# Side-chain swaps in a minibinder against a TetR/AcrR family regulator

The target is a TetR/AcrR family transcriptional regulator from the Bacteroidota/Chlorobiota group.

Target sequence: MPKLQKSKDKKAALLKATLSLVNTEGIQGASMAKVAKIAKVSPATIYLYFENKQDLVDELYLKVKENFSIHAFEDFNEAASIKDSFYKIWHNTVAYKLNHPEEASFLAQCDNTPMLSDNARQNGLKQLDTLLTLWEKGQSENILKNVSPYLMYAFTFYAMAFIMNKDNQKKCMLDKKNLEAAFEMAWDSIKINTK

Starting binder sequence: SSELAKELRAEAREAIAKQEAGQKDELDKIIKLLIKILKVLTKELIEEINSPNPDPELIEDLTFYIAAFAEELAKYIKKQQ

Computed backbone of the complex, before any changes:
Amino acid sequence: MPKLQKSKDKKAALLKATLSLVNTEGIQGASMAKVAKIAKVSPATIYLYFENKQDLVDELYLKVKENFSIHAFEDFNEAASIKDSFYKIWHNTVAYKLNHPEEASFLAQCDNTPMLSDNARQNGLKQLDTLLTLWEKGQSENILKNVSPYLMYAFTFYAMAFIMNKDNQKKCMLDKKNLEAAFEMAWDSIKINTK
Amino acid sequence: SSELAKELRAEAREAIAKQEAGQKDELDKIIKLLIKILKVLTKELIEEINSPNPDPELIEDLTFYIAAFAEELAKYIKKQQ
């Protein structure tokens, strides 16, 4: 790939270096100078691509969130049941966290930091539209509890983030059996109880 | 000022890419753009130093960028020789 690929390689190298640095030193520990050094580009080059640290973090977040969305909603089937569709998203998200641990760690840090611009946060929320639409459909069909999407998230994906944290995986004894049990616990938390 | 800096950075990226690709000799344009970027960064540094509550991290960053662009400018001037 000729000259266009070389330009993409520089920006991609800067974002990859940023992801690595954030995982070792946290977002607040990352600096433009350290990122340029790790990416092996001149200090002037990083400023030509990113105005400041906020711009760098915002761009990384949007790239990572896009990659998350691609994996989480892979093979999403609108014709499947609410439970089967949620199962697919749940297990795709588990697989994403196992296969992209640095990205998963970065996304978790973004949830607890004011470093994202409002624009980046809003664009990141758009990446969840498929999930929110599924939940709204399940609520309208009286399959899912009629609660806020934040409660739905808290008892599903936030709980998943807790159990999949590397310090918690052994305590939770996460094997394939227990991951399936965790899904059923998350589903039971949001489904309507019909007796 | 933030819009001027954004335009200068975009123009510099494009000119440097063309020079590195060997498609067009952009050395004079790159040198002029690097000088303009240095002027913007220097103005921002002076304004921050003279502000009522200077941010030490911003001063460190601006100083770092000024040094980096001065070095880059010297490299392109040498290429003209």

All structures and outcomes here come from computer prediction, and none has been tested experimentally.

1. The first candidate, F64D/Y65N/A70T, is predicted to improve binding. In the binder's helix 3, F64 originally lies against target A33 and P43, and Y65 against target M32 and Y47. D64 only grazes Y47, while N65 stays against that ring and adds a hydrogen bond to the backbone of target E51. Position 70 is off the interface with either side chain. A small amide may suit this spot because it can reach a backbone polar group, though the three swaps are not tested separately. This candidate becomes the template, the best design so far and the base for further swaps.

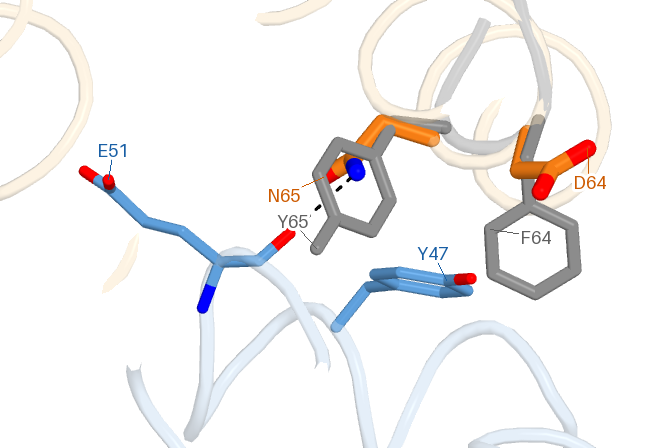
Y65N and F64D near target Y47 and E51, with the old binder overlaid on the new pose, old side chains in gray, new ones in orange and target residues in blue. Only one of the repeated predictions is pictured each time, with dashes for its possible hydrogen bonds; the discussion ignores those that don't recur across predictions.

2. With E3Q/K32Q, predicted affinity rises. Neutral glutamines replace an acid in helix 1 and a base in helix 2. Neither position holds a lasting contact with the target before or after, so the contacts don't explain the gain. Both swaps join the template.

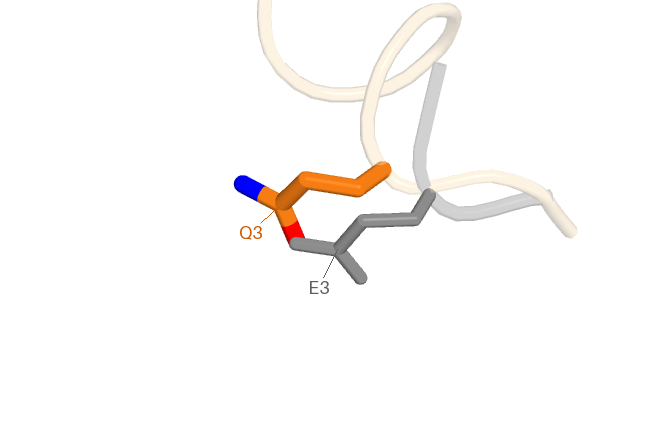
E3Q, with no target residue near enough to draw.

3. K6H/N65Y/E72Y is predicted to diminish binding sharply. Y65 lies against target P43 and Y47 but lacks the asparagine's hydrogen bond to the E51 backbone. H6 loses the lysine's faint touch on E51, and Y72 meets target A44 as the glutamate does. The binder shifts, and its D61 loses the hydrogen bond and side-chain contact it has with target N52 in the template. The bulky ring at 65 is a plausible cause, and the template stays as it is.

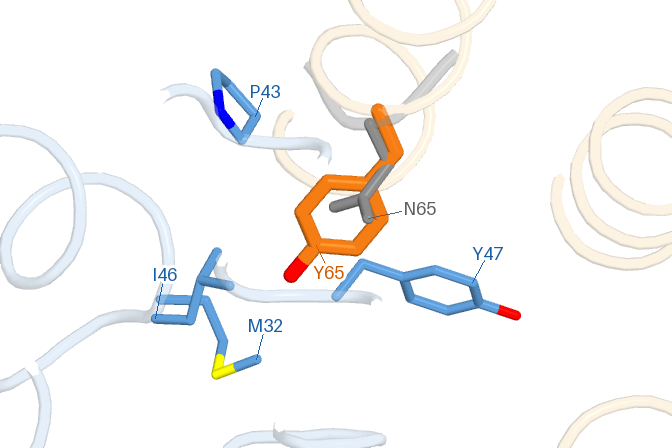
N65Y among target M32, P43, I46 and Y47, with the old binder overlaid on the new pose.

4. I37V/D61E/F69Y is far inferior by the score. No reliable bound arrangement emerges, so only the old contacts can guide us. Binder F69 sits against target A44, Y47 and L48, D61 bonds to N52, and I37 brushes L48. Adding a hydroxyl in a largely nonpolar patch could be costly, as could lengthening the acid at 61. None of the swaps is kept.

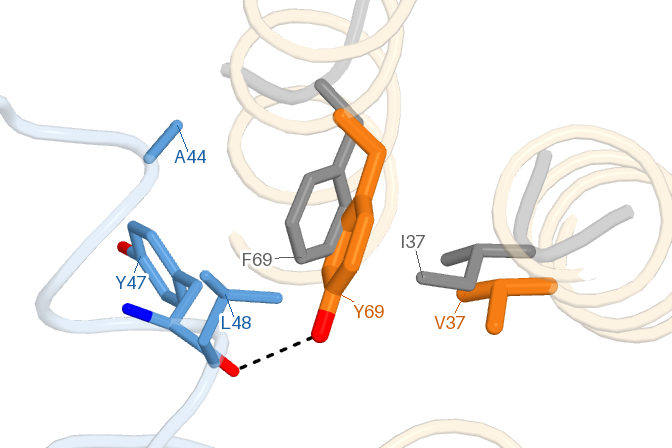
F69Y and I37V beside target A44, Y47 and L48.

5. Predicted affinity falls steeply with V40A/K79L. These positions, in helices 2 and 3, stay clear of the target in both designs, yet binder D61 lets go of target N52. The swaps might alter how the binder's helices fit together, but the contacts give no direct explanation. The template is retained.

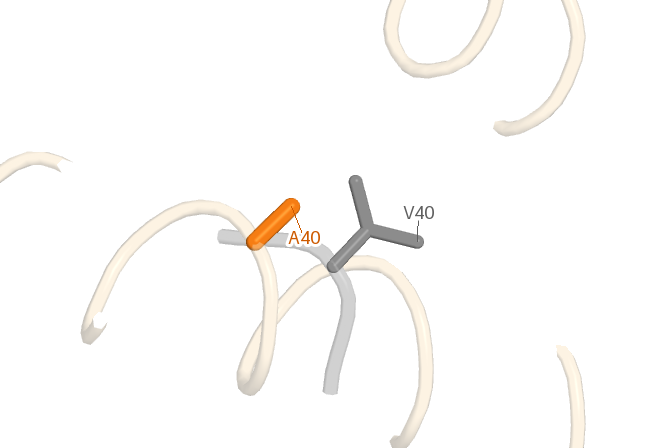
V40A, with no target residue within drawing range.

6. Q23D/D61S/D64N leaves predicted binding essentially unchanged. In a binder loop, D23 gives up the glutamine's hydrogen bond to target K3. S61 bonds to the backbone of target E51 in place of N52, binder S1 also gains a bond to E51, and N64 skims Y47 just as D64 does. The link to N52 thus looks replaceable, perhaps when another short polar residue finds a partner nearby. A tie leaves the template in place.

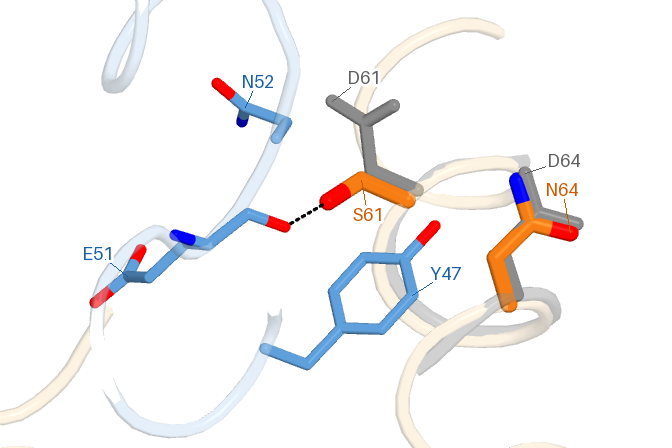
D61S and D64N next to target Y47, E51 and N52.

7. For R9S/R13M, predicted binding is greatly reduced, and the binder cannot be placed with confidence. In the template, these helix 1 arginines hydrogen-bond to the backbone of target Y47 and L48, respectively. R9 also touches L48 and forms a salt bridge with E51, while R13 lies along L48 and Y49. Serine is too short to reproduce the reach of R9, and methionine lacks the hydrogen-bond donors of R13. Either loss could matter, and both arginines stay.

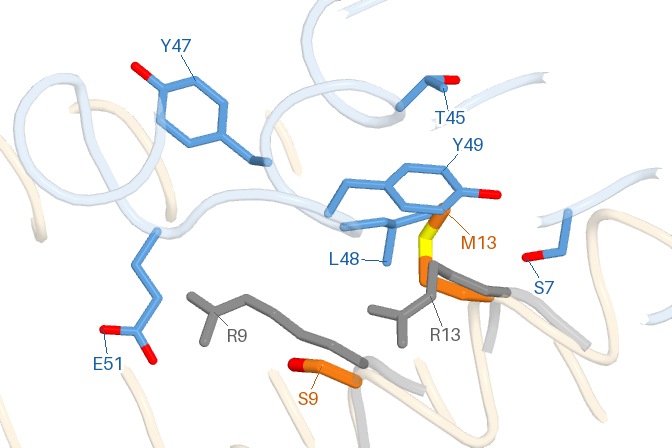
R13M and R9S overlaid on the earlier design's pose, with target S7, T45, Y47, L48, Y49 and E51.

8. A12I/Q23D/I37L is predicted to boost binding. In helix 1, A12 hardly reaches target L48, whereas the larger I12 rests against it. L37 drops the isoleucine's marginal contact with L48, and D23 again gives up target K3. Better nonpolar coverage of L48 is the likeliest reason for the gain, although I12 is not tested alone. All three swaps enter the template.

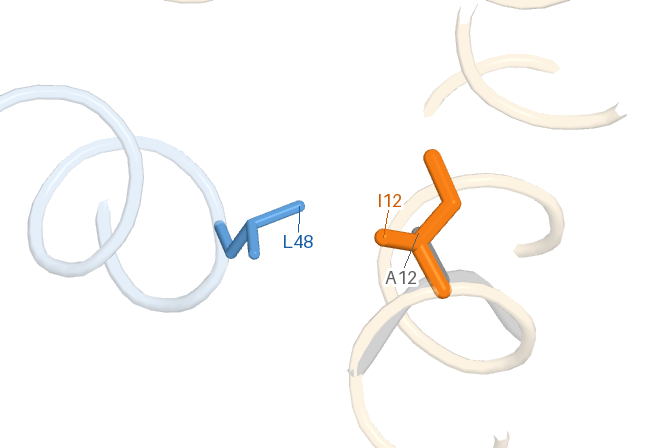
A12I beside target L48.

9. Next comes D23N/D64F/N65Y, which is much inferior by the score. Position 23 remains away from the target. The two starting aromatics regain their old partners, with F64 on target A33 and P43 and Y65 on M32 and Y47. However, the bond from 65 to the E51 backbone disappears, binder D61 leaves N52, and binder A68 moves from Y47 to A44. This near reversal of candidate 1 suggests that the extra nonpolar contact does not make up for the polar bonds lost. The template keeps D23, D64 and N65.

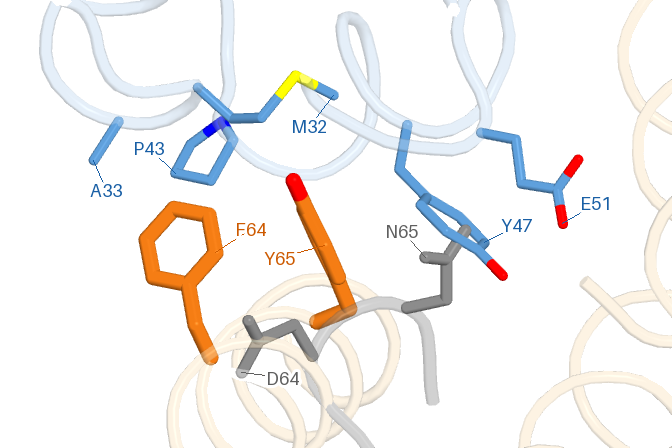
N65Y and D64F with target M32, A33, P43, Y47 and E51.

10. S1P/K6P/N65F is predicted to impair binding severely. F65 keeps the contact with target Y47, but its side chain cannot hydrogen-bond to the E51 backbone. Both prolines lose faint contacts with E51, and binder D61 sits less closely against N52, although binder R9 gains a salt bridge with E51. Proline at 6 may also distort helix 1, so the ring at 65 is only one suspect. Nothing is carried forward.

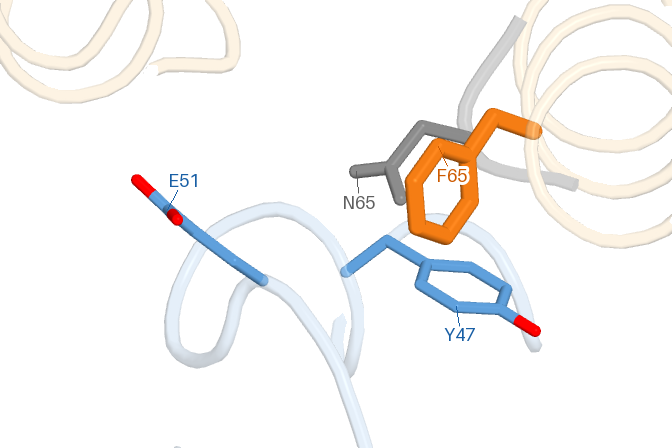
N65F alongside target Y47 and E51.

11. With D64Q/N65T/E72Q, predicted affinity falls. Q64 gains a hydrogen bond to target Y47, and Q72 stays on A44. T65 still touches Y47 but does not bond to the E51 backbone, and binder D61 loses its hydrogen bond to N52. Being small and polar may not be enough at 65, since threonine lacks the reach of asparagine's amide. The template stands.

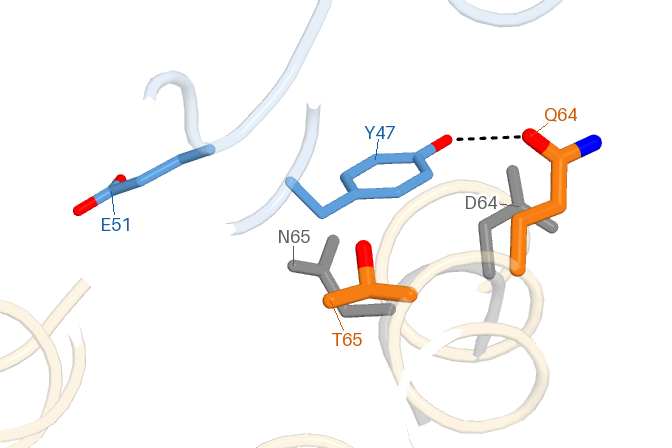
N65T and D64Q near target Y47 and E51.

12. Predicted binding is heavily reduced by I12W/E20W, and no trustworthy complex is obtained. In the template, binder I12 covers target L48 and binder E20 forms a salt bridge with target K10. Tryptophan cannot supply that negative charge at 20, and it may be too large at 12. Both swaps are discarded.

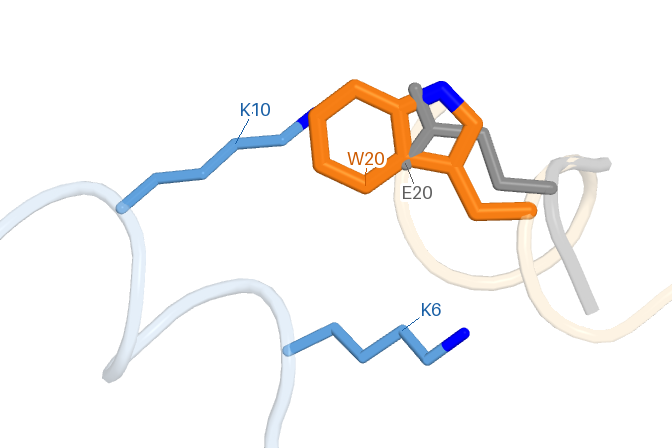
E20W overlaid on the earlier design's pose, facing target K6 and K10.

13. I12A/E20K/N65F brings a large drop in predicted affinity, again with the binder's position uncertain. Going by the template, the swaps shrink the cover on target L48, put a positive charge opposite target K10, and remove the amide that bonds to the E51 backbone. Earlier templates dock with A12, so the charge reversal and the ring are the stronger suspects. The template is unaltered.

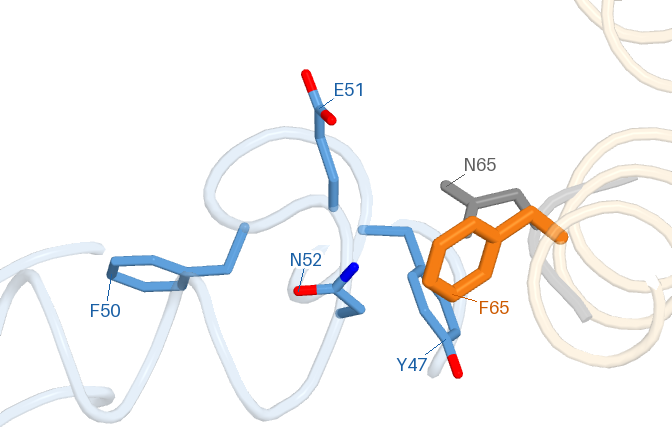
N65F overlaid on the earlier design's pose, with target Y47, F50, E51 and N52.

14. Predicted binding is about the same with S1T/R13L. T1 loses only a marginal touch on target E51. L13 gives up the arginine's hydrogen bond to the L48 backbone but still lies against L48 and Y49, so nonpolar contact seems to be enough here. That points toward R9S as the more damaging swap in candidate 7, though methionine and leucine need not behave alike. The template keeps S1 and R13.

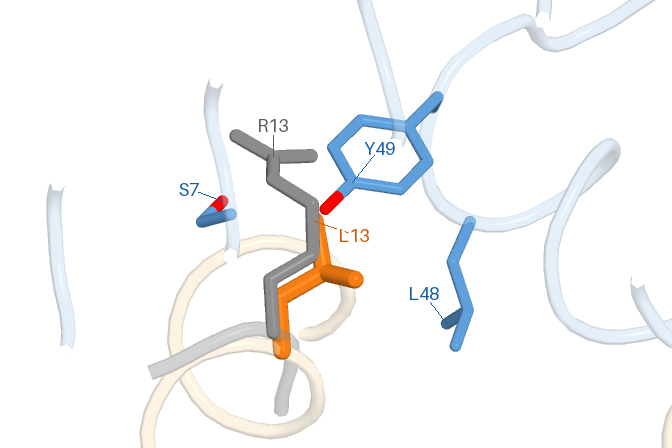
R13L with target S7, L48 and Y49.

15. D61H/N65Q/F69Y is predicted to diminish binding substantially. H61 touches target Y47 and N52 and bonds to the E51 backbone, while Q65 touches Y47 but loses its own bond to E51. Y69 keeps the phenylalanine's contacts with A44, Y47 and L48 and adds a hydrogen bond to the Y47 backbone, just as binder R9 loses its bond there. The hydroxyl may be displacing the arginine, which could also apply to candidate 4. These swaps are not adopted.

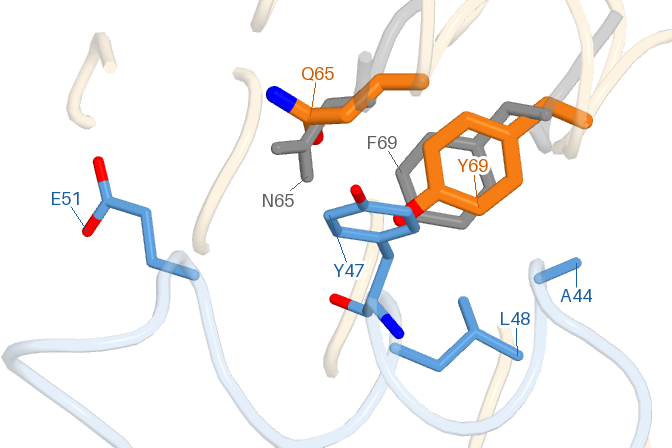
F69Y and N65Q among target A44, Y47, L48 and E51.

16. K6R/D61T/F69L is inferior by the score. L69 reaches only target L48, losing A44 and Y47, and binder I12 and A68 come away from L48 and P43, respectively. T61 touches N52 without a hydrogen bond, and R6 only brushes E51. A new bond from binder E72 to target T45 does not appear to compensate. Leucine probably underfills the space the phenyl ring occupies, and the template is kept.

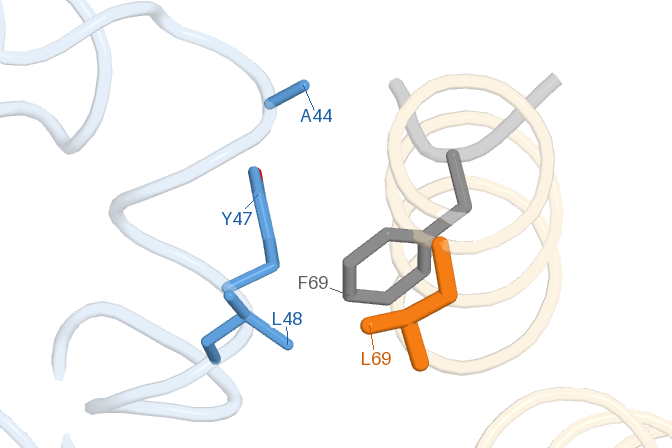
F69L beside target A44, Y47 and L48.

The best design overall is candidate 8, which carries E3Q/A12I/Q23D/K32Q/I37L/F64D/Y65N/A70T. Its predicted binding is far better than that of the starting design, and its interface is modelled with confidence.

Final binder sequence: SSQLAKELRAEIREAIAKQEAGDKDELDKIIQLLIKLLKVLTKELIEEINSPNPDPELIEDLTDNIAAFTEELAKYIKKQQ

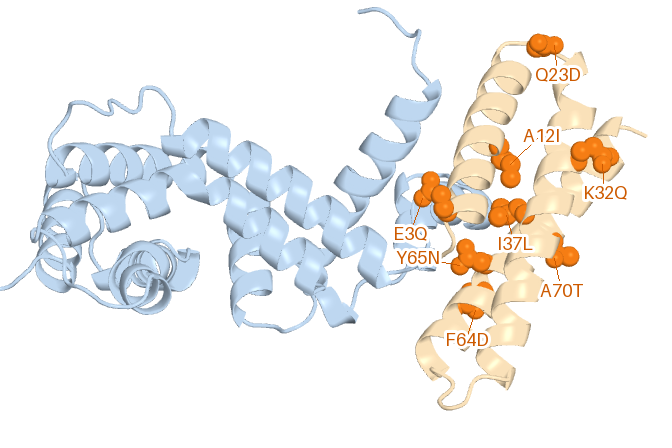
The whole final complex, with the target in pale blue, the binder in pale orange and the side chains that differ from the start as orange spheres.

So what does this target want from a binder? The predictions favor a close nonpolar fit over target P43, A44, Y47, L48 and Y49, though every inference comes from combined swaps. Binder F69 is central to that fit, with I12 on L48, A68 on P43 and Y47, and E72 on A44. Position 13 covers L48 and Y49 with either arginine or leucine.

Around that patch, the predictions favor well-placed polar groups: binder R9 to the backbone of target Y47, N65 to the backbone of target E51, and the acid E20 opposite target K10. Short polar residues suit 61 and 64, with D61 bonding to target N52 and serine a possible alternative.

The predictions argue against aromatics at 64 and 65, threonine or glutamine at 65, tyrosine or leucine at 69, and tryptophan at 12. Designs that give up R9 or E20, or put proline in helix 1, also fare poorly. Even swaps away from the interface call for care, since they can move predicted binding in either direction.